An antibody Fv against a Bacteroidota carboxypeptidase regulatory-like domain

The starting design was an antibody Fv set against a carboxypeptidase regulatory-like domain-containing protein from Bacteroidota. All structures and outcomes here were computed rather than measured, so every binding effect is a prediction.

Target: MRTSLGVFLFLFATLFLSGCSKEPGIGGRAKITGKLIGKFYSDDQLTQFAGLDVLGDERVYLVYGNEKTQYDDDVRTTYDGTFEFKYLRPGKYVVFMYENCYPCASLQQEKLFEVEITDKDEVADLGEITLNKKQ

Starting design: VH: EVQLAESGGGLVQPGGSLRLSCAASGFTLFLYAMHWVRQVTGNGLEWVSTIQFPEPPQYSDSVKGRFTVSRENAKNALFLQINGLRAGDTAVYYCARGGEDARGVFALWGRGTLVTVSS VL: DIQMTQSPSSLSASLGDRVTITCRASQTIRGFLNWYQQKPGKAPKLLIYGANILHIGVPSRFSGSGSGTDFTLTISSLQPEDFATYYCQQVGDDSSFTFGQGTRLEIK

Co-folded model of the target and the binder:
Amino acid sequence: MRTSLGVFLFLFATLFLSGCSKEPGIGGRAKITGKLIGKFYSDDQLTQFAGLDVLGDERVYLVYGNEKTQYDDDVRTTYDGTFEFKYLRPGKYVVFMYENCYPCASLQQEKLFEVEITDKDEVADLGEITLNKKQ
Amino acid sequence: EVQLAESGGGLVQPGGSLRLSCAASGFTLFLYAMHWVRQVTGNGLEWVSTIQFPEPPQYSDSVKGRFTVSRENAKNALFLQINGLRAGDTAVYYCARGGEDARGVFALWGRGTLVTVSS
Amino acid sequence: DIQMTQSPSSLSASLGDRVTITCRASQTIRGFLNWYQQKPGKAPKLLIYGANILHIGVPSRFSGSGSGTDFTLTISSLQPEDFATYYCQQVGDDSSFTFGQGTRLEIK
Repeated sequence: MRTSLGVFLFLFATLFLSGCSKEPGIGGRAKITGKLIGKFYSDDQLTQFAGLDVLGDERVYLVYGNEKTQYDDDVRTTYDGTFEFKYLRPGKYVVFMYENCYPCASLQQEKLFEVEITDKDEVADLGEITLNKKQ
Repeated sequence: EVQLAESGGGLVQPGGSLRLSCAASGFTLFLYAMHWVRQVTGNGLEWVSTIQFPEPPQYSDSVKGRFTVSRENAKNALFLQINGLRAGDTAVYYCARGGEDARGVFALWGRGTLVTVSS
Repeated sequence: DIQMTQSPSSLSASLGDRVTITCRASQTIRGFLNWYQQKPGKAPKLLIYGANILHIGVPSRFSGSGSGTDFTLTISSLQPEDFATYYCQQVGDDSSFTFGQGTRLEIK
């Protein structure tokens, strides 16, 4: 198994050379981490509580900056509900995921977190995030 | 101290343009659905536009192609560029913030800014 | 598009009266319905969302009910500060927002 070192170094060097200002994106050592907890309900109106559990295999989205309308990266939580975005440069980021909601027209909504990384080695831990889920 | 304040209204000739502003204080505007709603004197309320990450901006049919909603996160402000103005666009323009749990609930409103289109 | 029709368009009532205002959708609402109060020269104020959930700070004499196409706002005992115009608002699953034409409540 061998990734092309030349291709990786080119991409890595390009990111560092273009990152003289605090531009969010890949090419750094910072991380954003968190853990998703599902608050489960058995009904669409979210009134009949059914339990709490970690949310494994749940999709989490990352936006480089806070001006874009499309996400740049996504990951799935592990079996214990944890997620991690690695290799980040300092800058502003938005992390978002979906939860069920009531009242809302589509039964789902985005839950958003604005994150600013200021240190090149920062681990920005969002902690435990509870999401409403319809079983 | 959670507030919205509109500005930029005024008197304009048909076919003219204005840029309306809505300054938000006490909350981060980017994290909420933001709306423009207008009210013609003596008439009811009409939704104009919504901007809500990550969705593309939405517009009512009556303004599509003429109005552009935007936000400037560094200023914590919402804007509405209103072009090709007609007499029917004369109204008080409000900005409104969506709810935390229900984004189509207009829980916070500004005081409004008057746009008058005269012949 | 869904049209929202309020009934009556205006009414006169005395202090202490029970007042009922209706809002009818042209087709079954897939989203939810809200109610607003507006006094002259002021922005609208949220009263009820999700058809029947009272917004924080709104007096308990206000209540809402209904589903599908027919919705009702009730004021159980009219107070002097309740003379205003009332609007219902439909929120669609396509991000459409449609207001009723308003109901003006006047002192008798």

Residues are numbered sequentially along each chain, not by an antibody scheme. Heavy Phe30, Phe53 and Pro54 lay against a target surface that included strand residues Val63, Val94, Phe96 and Leu112. Heavy Asn73 hydrogen-bonded to target Asn66 and Glu67, and heavy Arg103 formed a salt bridge with target Glu110. Heavy Ala102 and light Phe32, Tyr49, Ile53 and Asp93 gathered around the target loop bearing Pro103, Cys104 and Ala105. This design served as the current lead until a trial bettered it.

In trial 1, the binder carrying heavy F53I and light V91R was computed to bind far less favorably than the current lead. Heavy Phe53 had rested on target Val63, Lys68, Thr69, Phe96 and Leu112, while light Val91 only grazed Ala105. The variant could not be placed reliably. A branched isoleucine may have covered that broad patch poorly, or the long, charged arginine may not have fitted.

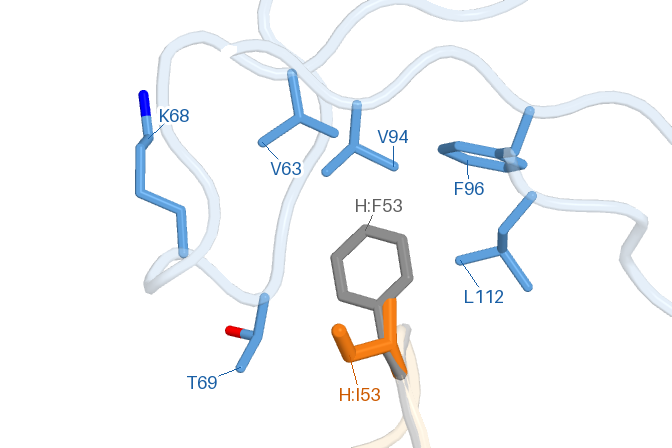
Heavy F53I is laid onto the earlier pose near target Val63, Phe96 and Leu112, with the old side chain gray, the new one orange and target residues blue. Throughout, dashed lines are the polar contacts of just the one model drawn; the description keeps to bonds found in a majority of the models.

With heavy D101E and light F32L in place in trial 2, the binder was expected to bind worse. Heavy Asp101 had scarcely reached the target, but light Phe32 had covered its Pro103 and Cys104. No dependable pose emerged. Aromatic rings stack well on proline, so leucine may have offered a poorer surface.

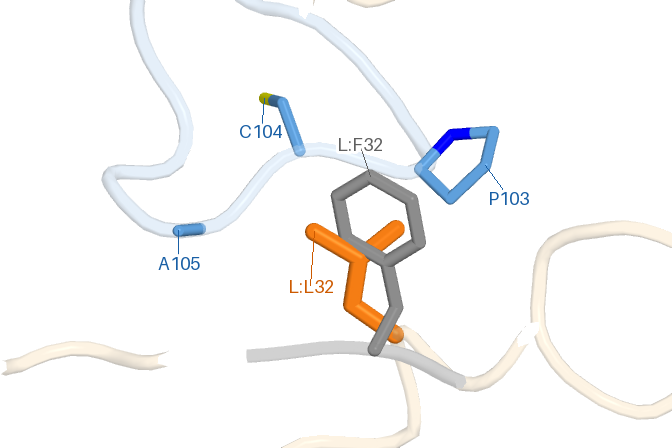
Light F32L is shown with target Pro103, Cys104 and Ala105.

When heavy F53W and light Y49H were introduced in trial 3, predicted binding declined. Tryptophan enlarged the ring facing target Val63, Phe96 and Leu112, and histidine shrank the one against Pro103. With the pose uncertain, neither crowding nor lost packing could be confirmed.

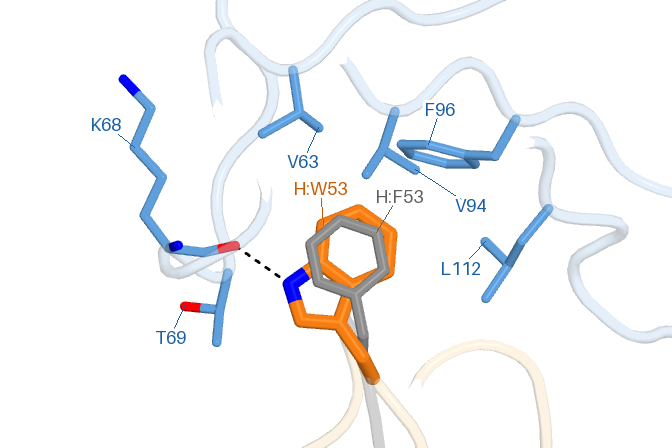
Heavy F53W is shown with target Val63, Thr69, Phe96 and Leu112.

Modeled binding after light G50M/G92V in trial 4 was worse than that of the current lead. Light Gly50 had brushed target Tyr102 and Pro103, and light Gly92 had brushed Ala105. The new contacts could not be established, but a glycine that hardly touches a target may still sit where a side chain has no room.

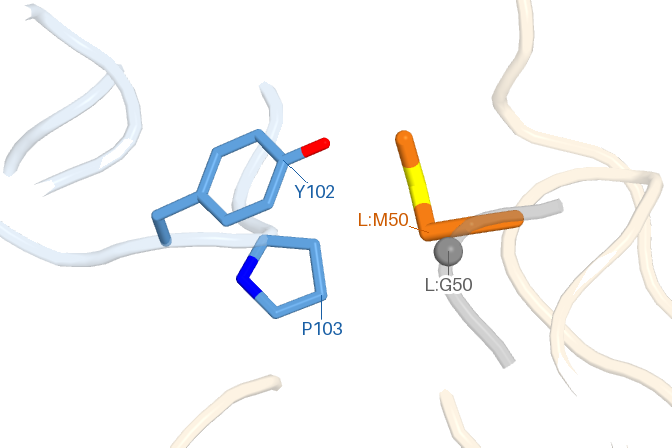
Light G50M is shown with target Tyr102 and Pro103.

Predicted affinity following heavy F53L/D101G in trial 5 turned out far lower, and the pose was unresolved. Heavy position 101 had contributed little contact, which pointed toward the loss of heavy Phe53 from the target's hydrophobic patch. Isoleucine, tryptophan and leucine had all fared badly there, suggesting a close fit for phenylalanine, although none was tested alone.

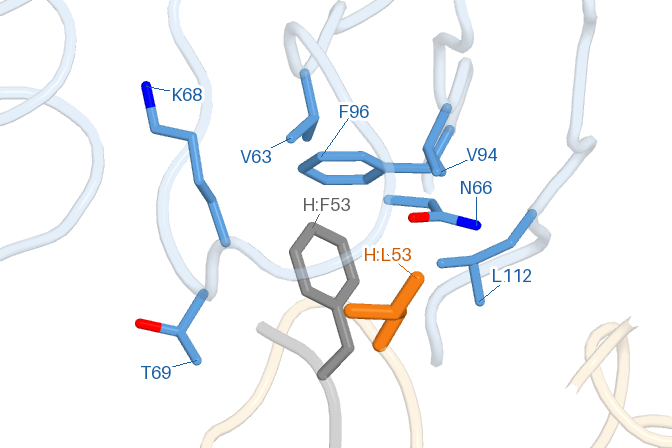
Heavy F53L is shown with target Val63, Val94, Phe96 and Leu112.

In trial 6, the binder carrying heavy A102G and light D93A was computed to bind less favorably. The original residues had leaned on target Pro103 and Ala105, respectively. No trustworthy pose was found, but trimming both side chains probably thinned the packing around that loop.

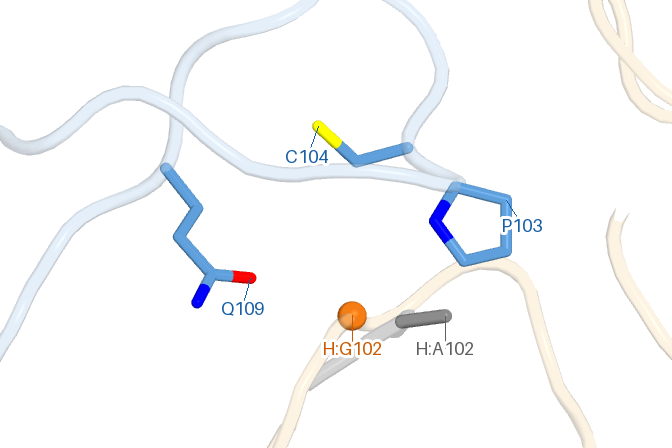
Heavy A102G is shown with target Pro103, Cys104 and Gln109.

With heavy F30W/R103K in place in trial 7, the binder was expected to bind worse. Heavy Phe30 had touched target Asn66 and Val94, and heavy Arg103 had held both the side chain and backbone of Glu110. The variant's placement was uncertain. Lysine kept the charge but lacked arginine's spread of hydrogen-bond donors, and tryptophan may have been too bulky.

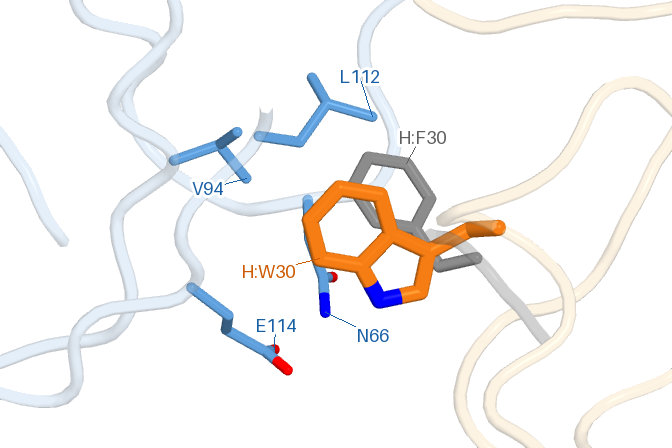
Heavy F30W is shown with target Asn66, Val94, Leu112 and Glu114.

When heavy P54M and light I53R were introduced in trial 8, predicted binding improved. Heavy Pro54 had contacted target Phe96 and Glu110. Methionine kept Phe96 and reached Val63, Thr69, Gln70 and Tyr71, its flexible nonpolar chain apparently suiting that uneven surface. Light Ile53 had lain on target Pro103, whereas arginine lay against Tyr102 and hydrogen-bonded to the Gln45 backbone.

Elsewhere, heavy Arg103 gained packing with target Gln109, while heavy Asn73 lost its hydrogen bond to Glu67. Either mutation could have driven the gain, and both were carried forward in the current lead.

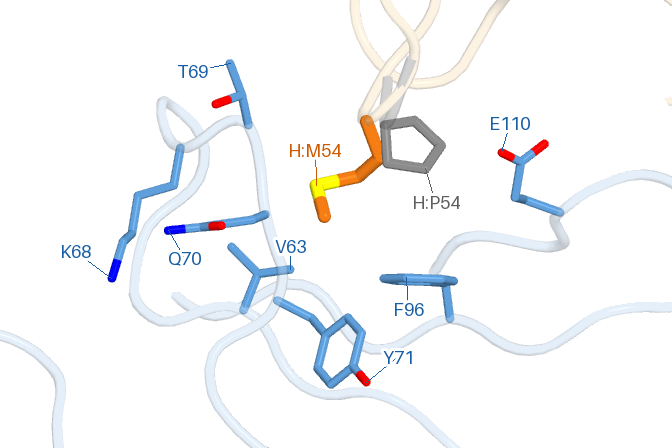
Heavy P54M is shown with target Val63, Thr69, Gln70, Tyr71, Phe96 and Glu110.

Modeled binding after heavy T28Y/A102G in trial 9 was worse than that of the current lead. Heavy Tyr28 only skimmed target Glu114, as threonine had. Heavy Gly102 gave up most of alanine's contact with target Pro103, and neighboring heavy Arg103 no longer lay against Gln109. As in trial 6, the missing methyl group seemed to matter.

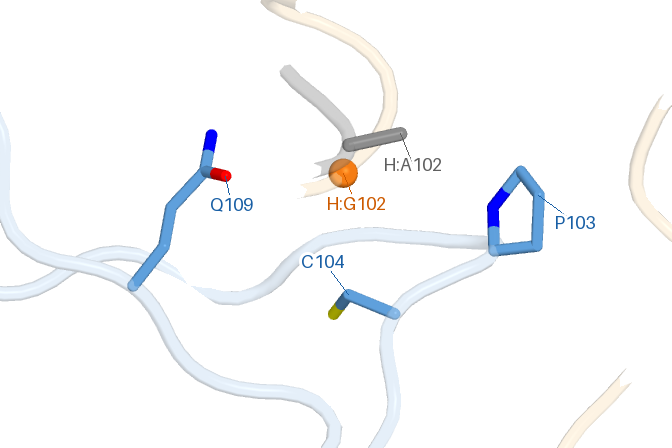
Heavy A102G is shown with target Pro103, Cys104 and Gln109.

Predicted affinity following heavy D101Y and light D94E in trial 10 turned out far higher. Heavy Asp101 had sat near target Glu99, like charge against like. Tyrosine removed that pairing, and its backbone hydrogen-bonded to target Gln109. Light Asp94 had made no lasting contact, but glutamate, one methylene longer, settled against target Cys104 and Ala105 and hydrogen-bonded to the Ala105 and Ser106 backbone and the Ser106 side chain.

Heavy Arg103 also gained a hydrogen bond to target Ser106, and heavy Asn73 regained Glu67, though light Tyr49 left Pro103. Relieved repulsion and longer reach may both have helped. Both mutations joined the current lead.

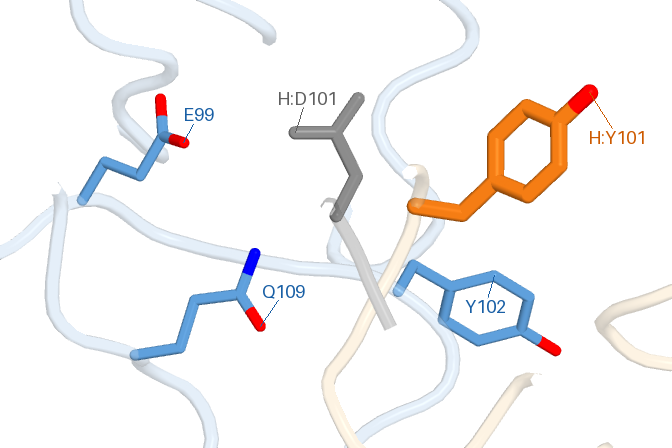
Heavy D101Y is shown with target Glu99, Tyr102 and Gln109.

In trial 11, the binder carrying light G31S/G50R was computed to bind far less favorably than the current lead. The backbone of light Gly31 had hydrogen-bonded to target Tyr102, with light Gly50 close by. No reliable pose remained. Added side chains may have prevented that close approach.

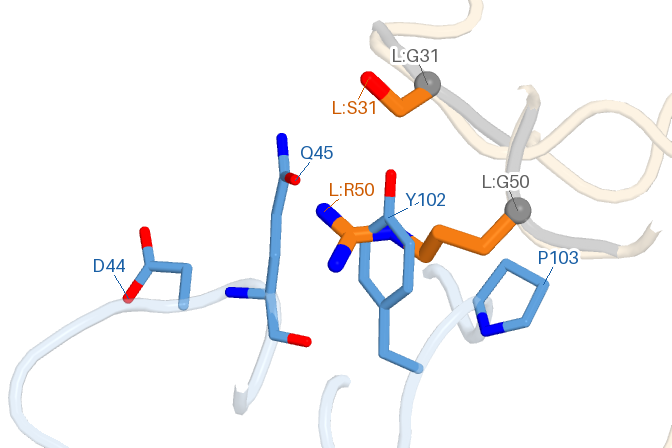
Light G31S/G50R is laid onto the earlier pose with target Asp44, Gln45, Tyr102 and Pro103.

With light G50L/E94K in place in trial 12, the binder was expected to bind far worse, and it could not be positioned with confidence. Leucine again added bulk beside target Tyr102 and Pro103. Lysine reversed the charge facing target Ala105 and Ser106 and could not accept hydrogen bonds as glutamate's side chain could. Either change might have been responsible.

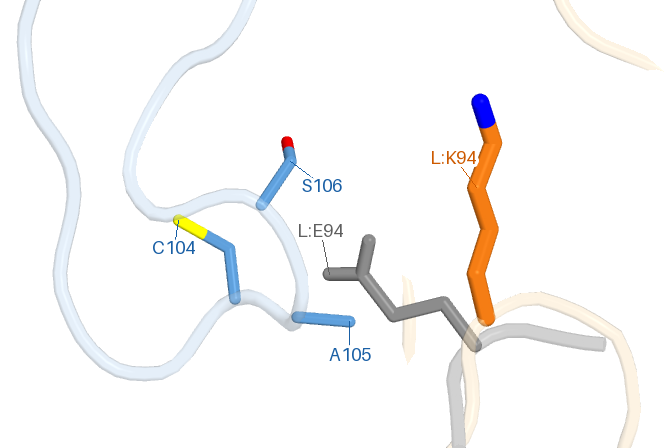
Light E94K is shown with target Cys104, Ala105 and Ser106.

When heavy G99L and light G31L were introduced in trial 13, predicted binding declined sharply. Heavy Leu99 lost glycine's faint contact with target Gln109. Light Leu31 touched target Gln45 and Tyr102 but lacked glycine's backbone hydrogen bond. Heavy Met54 also left target Tyr71, and light Val91 left Pro103. New hydrogen bonds formed to target Gln109 and Glu110, so the contacts only partly explained so large a drop.

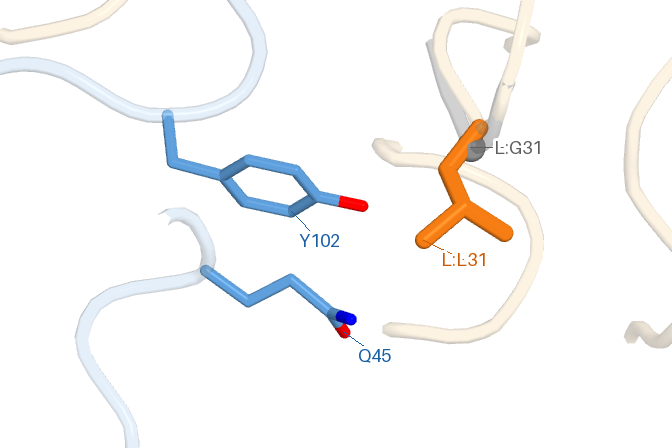
Light G31L is shown with target Gln45 and Tyr102.

Modeled binding after light F32R/E94Y in trial 14 was on par with that of the current lead, which was retained. Light Arg32 lost phenylalanine's contact with target Tyr102 but still spanned Pro103, Cys104 and Ala105, adding a hydrogen bond to the Cys104 backbone. Light Tyr94 surrendered glutamate's hydrogen bonds, and heavy Arg103 lost its bond to target Ser106. Gains and losses may have canceled, but neither the ring at light 32 nor the acid at light 94 appeared indispensable.

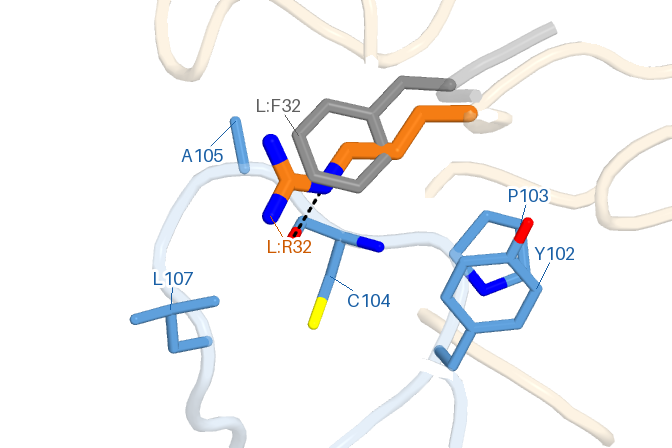
Light F32R is shown with target Tyr102, Pro103, Cys104 and Ala105.

Predicted affinity following light G50D/E94P in trial 15 turned out far lower, with no credible pose. Proline removed glutamate's hydrogen-bonding side chain beside target Ser106 and constrained the binder's backbone. Since tyrosine had been tolerated there, lost hydrogen bonds alone seemed an insufficient reason. Light Gly50 had now been replaced by nonpolar, positive and negative residues, always in a losing pair, which suggested a lack of space.

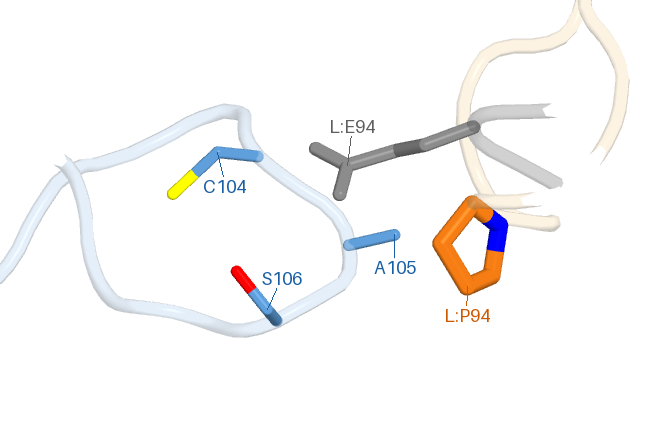
Light E94P is shown with target Cys104, Ala105 and Ser106.

In trial 16, the binder carrying heavy G99S/A102S was computed to bind comparably to the current lead, which stayed in place. Heavy Ser102 kept alanine's packing on target Pro103 and added a hydrogen bond to its backbone, while heavy Ser99 lost glycine's marginal contact with Gln109. Hydrogen bonds appeared elsewhere to target Gln109 and Glu110, yet brought no net gain, perhaps because polar groups must shed water to form them.

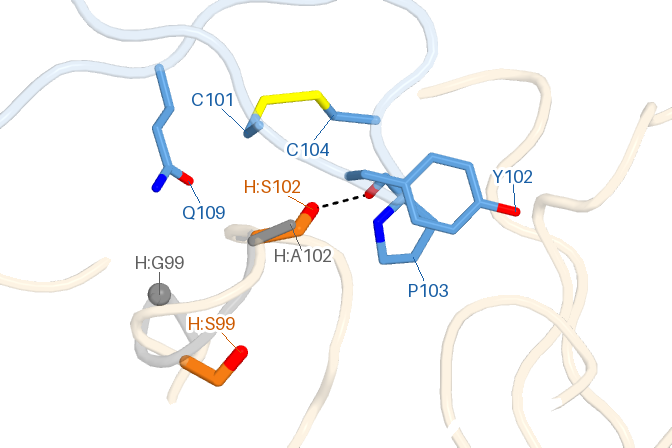
Heavy G99S/A102S is shown with target Tyr102, Pro103, Cys104 and Gln109.

With heavy R103F and light F32Y in place in trial 17, the binder was expected to bind far worse. Heavy Arg103 had hydrogen-bonded to target Ser106, Gln108 and Gln109 and salt-bridged Glu110. Phenylalanine kept none of this and merely grazed the target. Light Tyr32 held target Pro103 and Cys104 but lost Tyr102 and Ala105, and heavy Val105 and light Val91 both left Pro103. The vanished polar network was the likeliest cause, though the mutations were not separated.

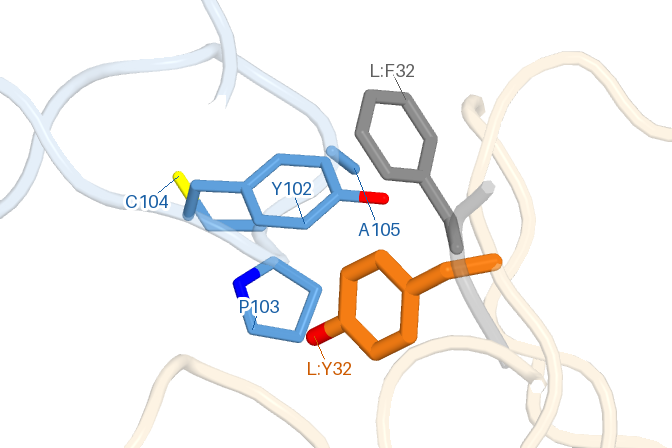
Light F32Y is shown with target Tyr102, Pro103, Cys104 and Ala105.

The best design overall was that of trial 10, carrying heavy P54M/D101Y and light I53R/D94E. It was predicted to bind far better than the start, with a confidently modeled interface.

Final design: VH: EVQLAESGGGLVQPGGSLRLSCAASGFTLFLYAMHWVRQVTGNGLEWVSTIQFMEPPQYSDSVKGRFTVSRENAKNALFLQINGLRAGDTAVYYCARGGEYARGVFALWGRGTLVTVSS VL: DIQMTQSPSSLSASLGDRVTITCRASQTIRGFLNWYQQKPGKAPKLLIYGANRLHIGVPSRFSGSGSGTDFTLTISSLQPEDFATYYCQQVGDESSFTFGQGTRLEIK

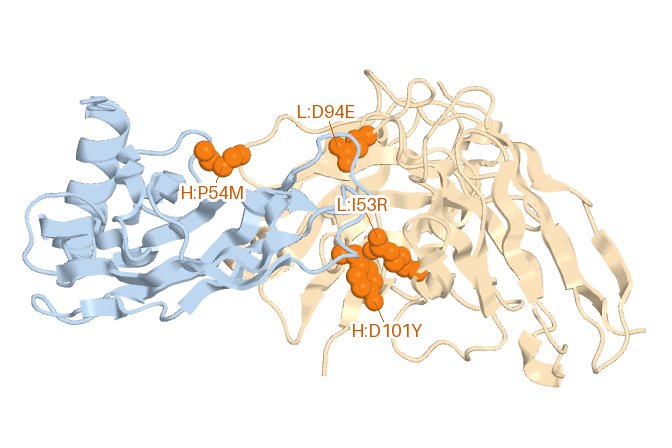
The final complex is shown with the target pale blue, the binder pale orange and the side chains that differ from the start as orange spheres.

On the target's hydrophobic patch around Val63, Val94, Phe96 and Leu112, the predictions favored phenylalanine at heavy 30 and 53, with a flexible methionine at heavy 54 reaching Tyr71. Along target Ser106 to Glu110, they favored arginine at heavy 103 and an uncharged tyrosine at heavy 101. Heavy Asn73 supplied hydrogen bonds to target Asn66 and Glu67, while light Arg30 and Arg53 met target Asp44 and Gln45.

Around the target loop from Tyr102 to Ser106, the predictions favored a close fit: glycine at light 31 and 50, alanine or serine at heavy 102, and phenylalanine at light 32 with glutamate at light 94, although arginine and tyrosine together did about as well at those last positions. They argued against enlarging those glycines, stripping the side chain from heavy 102, placing an acid near target Glu99, or replacing heavy Phe53 or Arg103. Because every trial paired its mutations, each of these preferences remained an inference.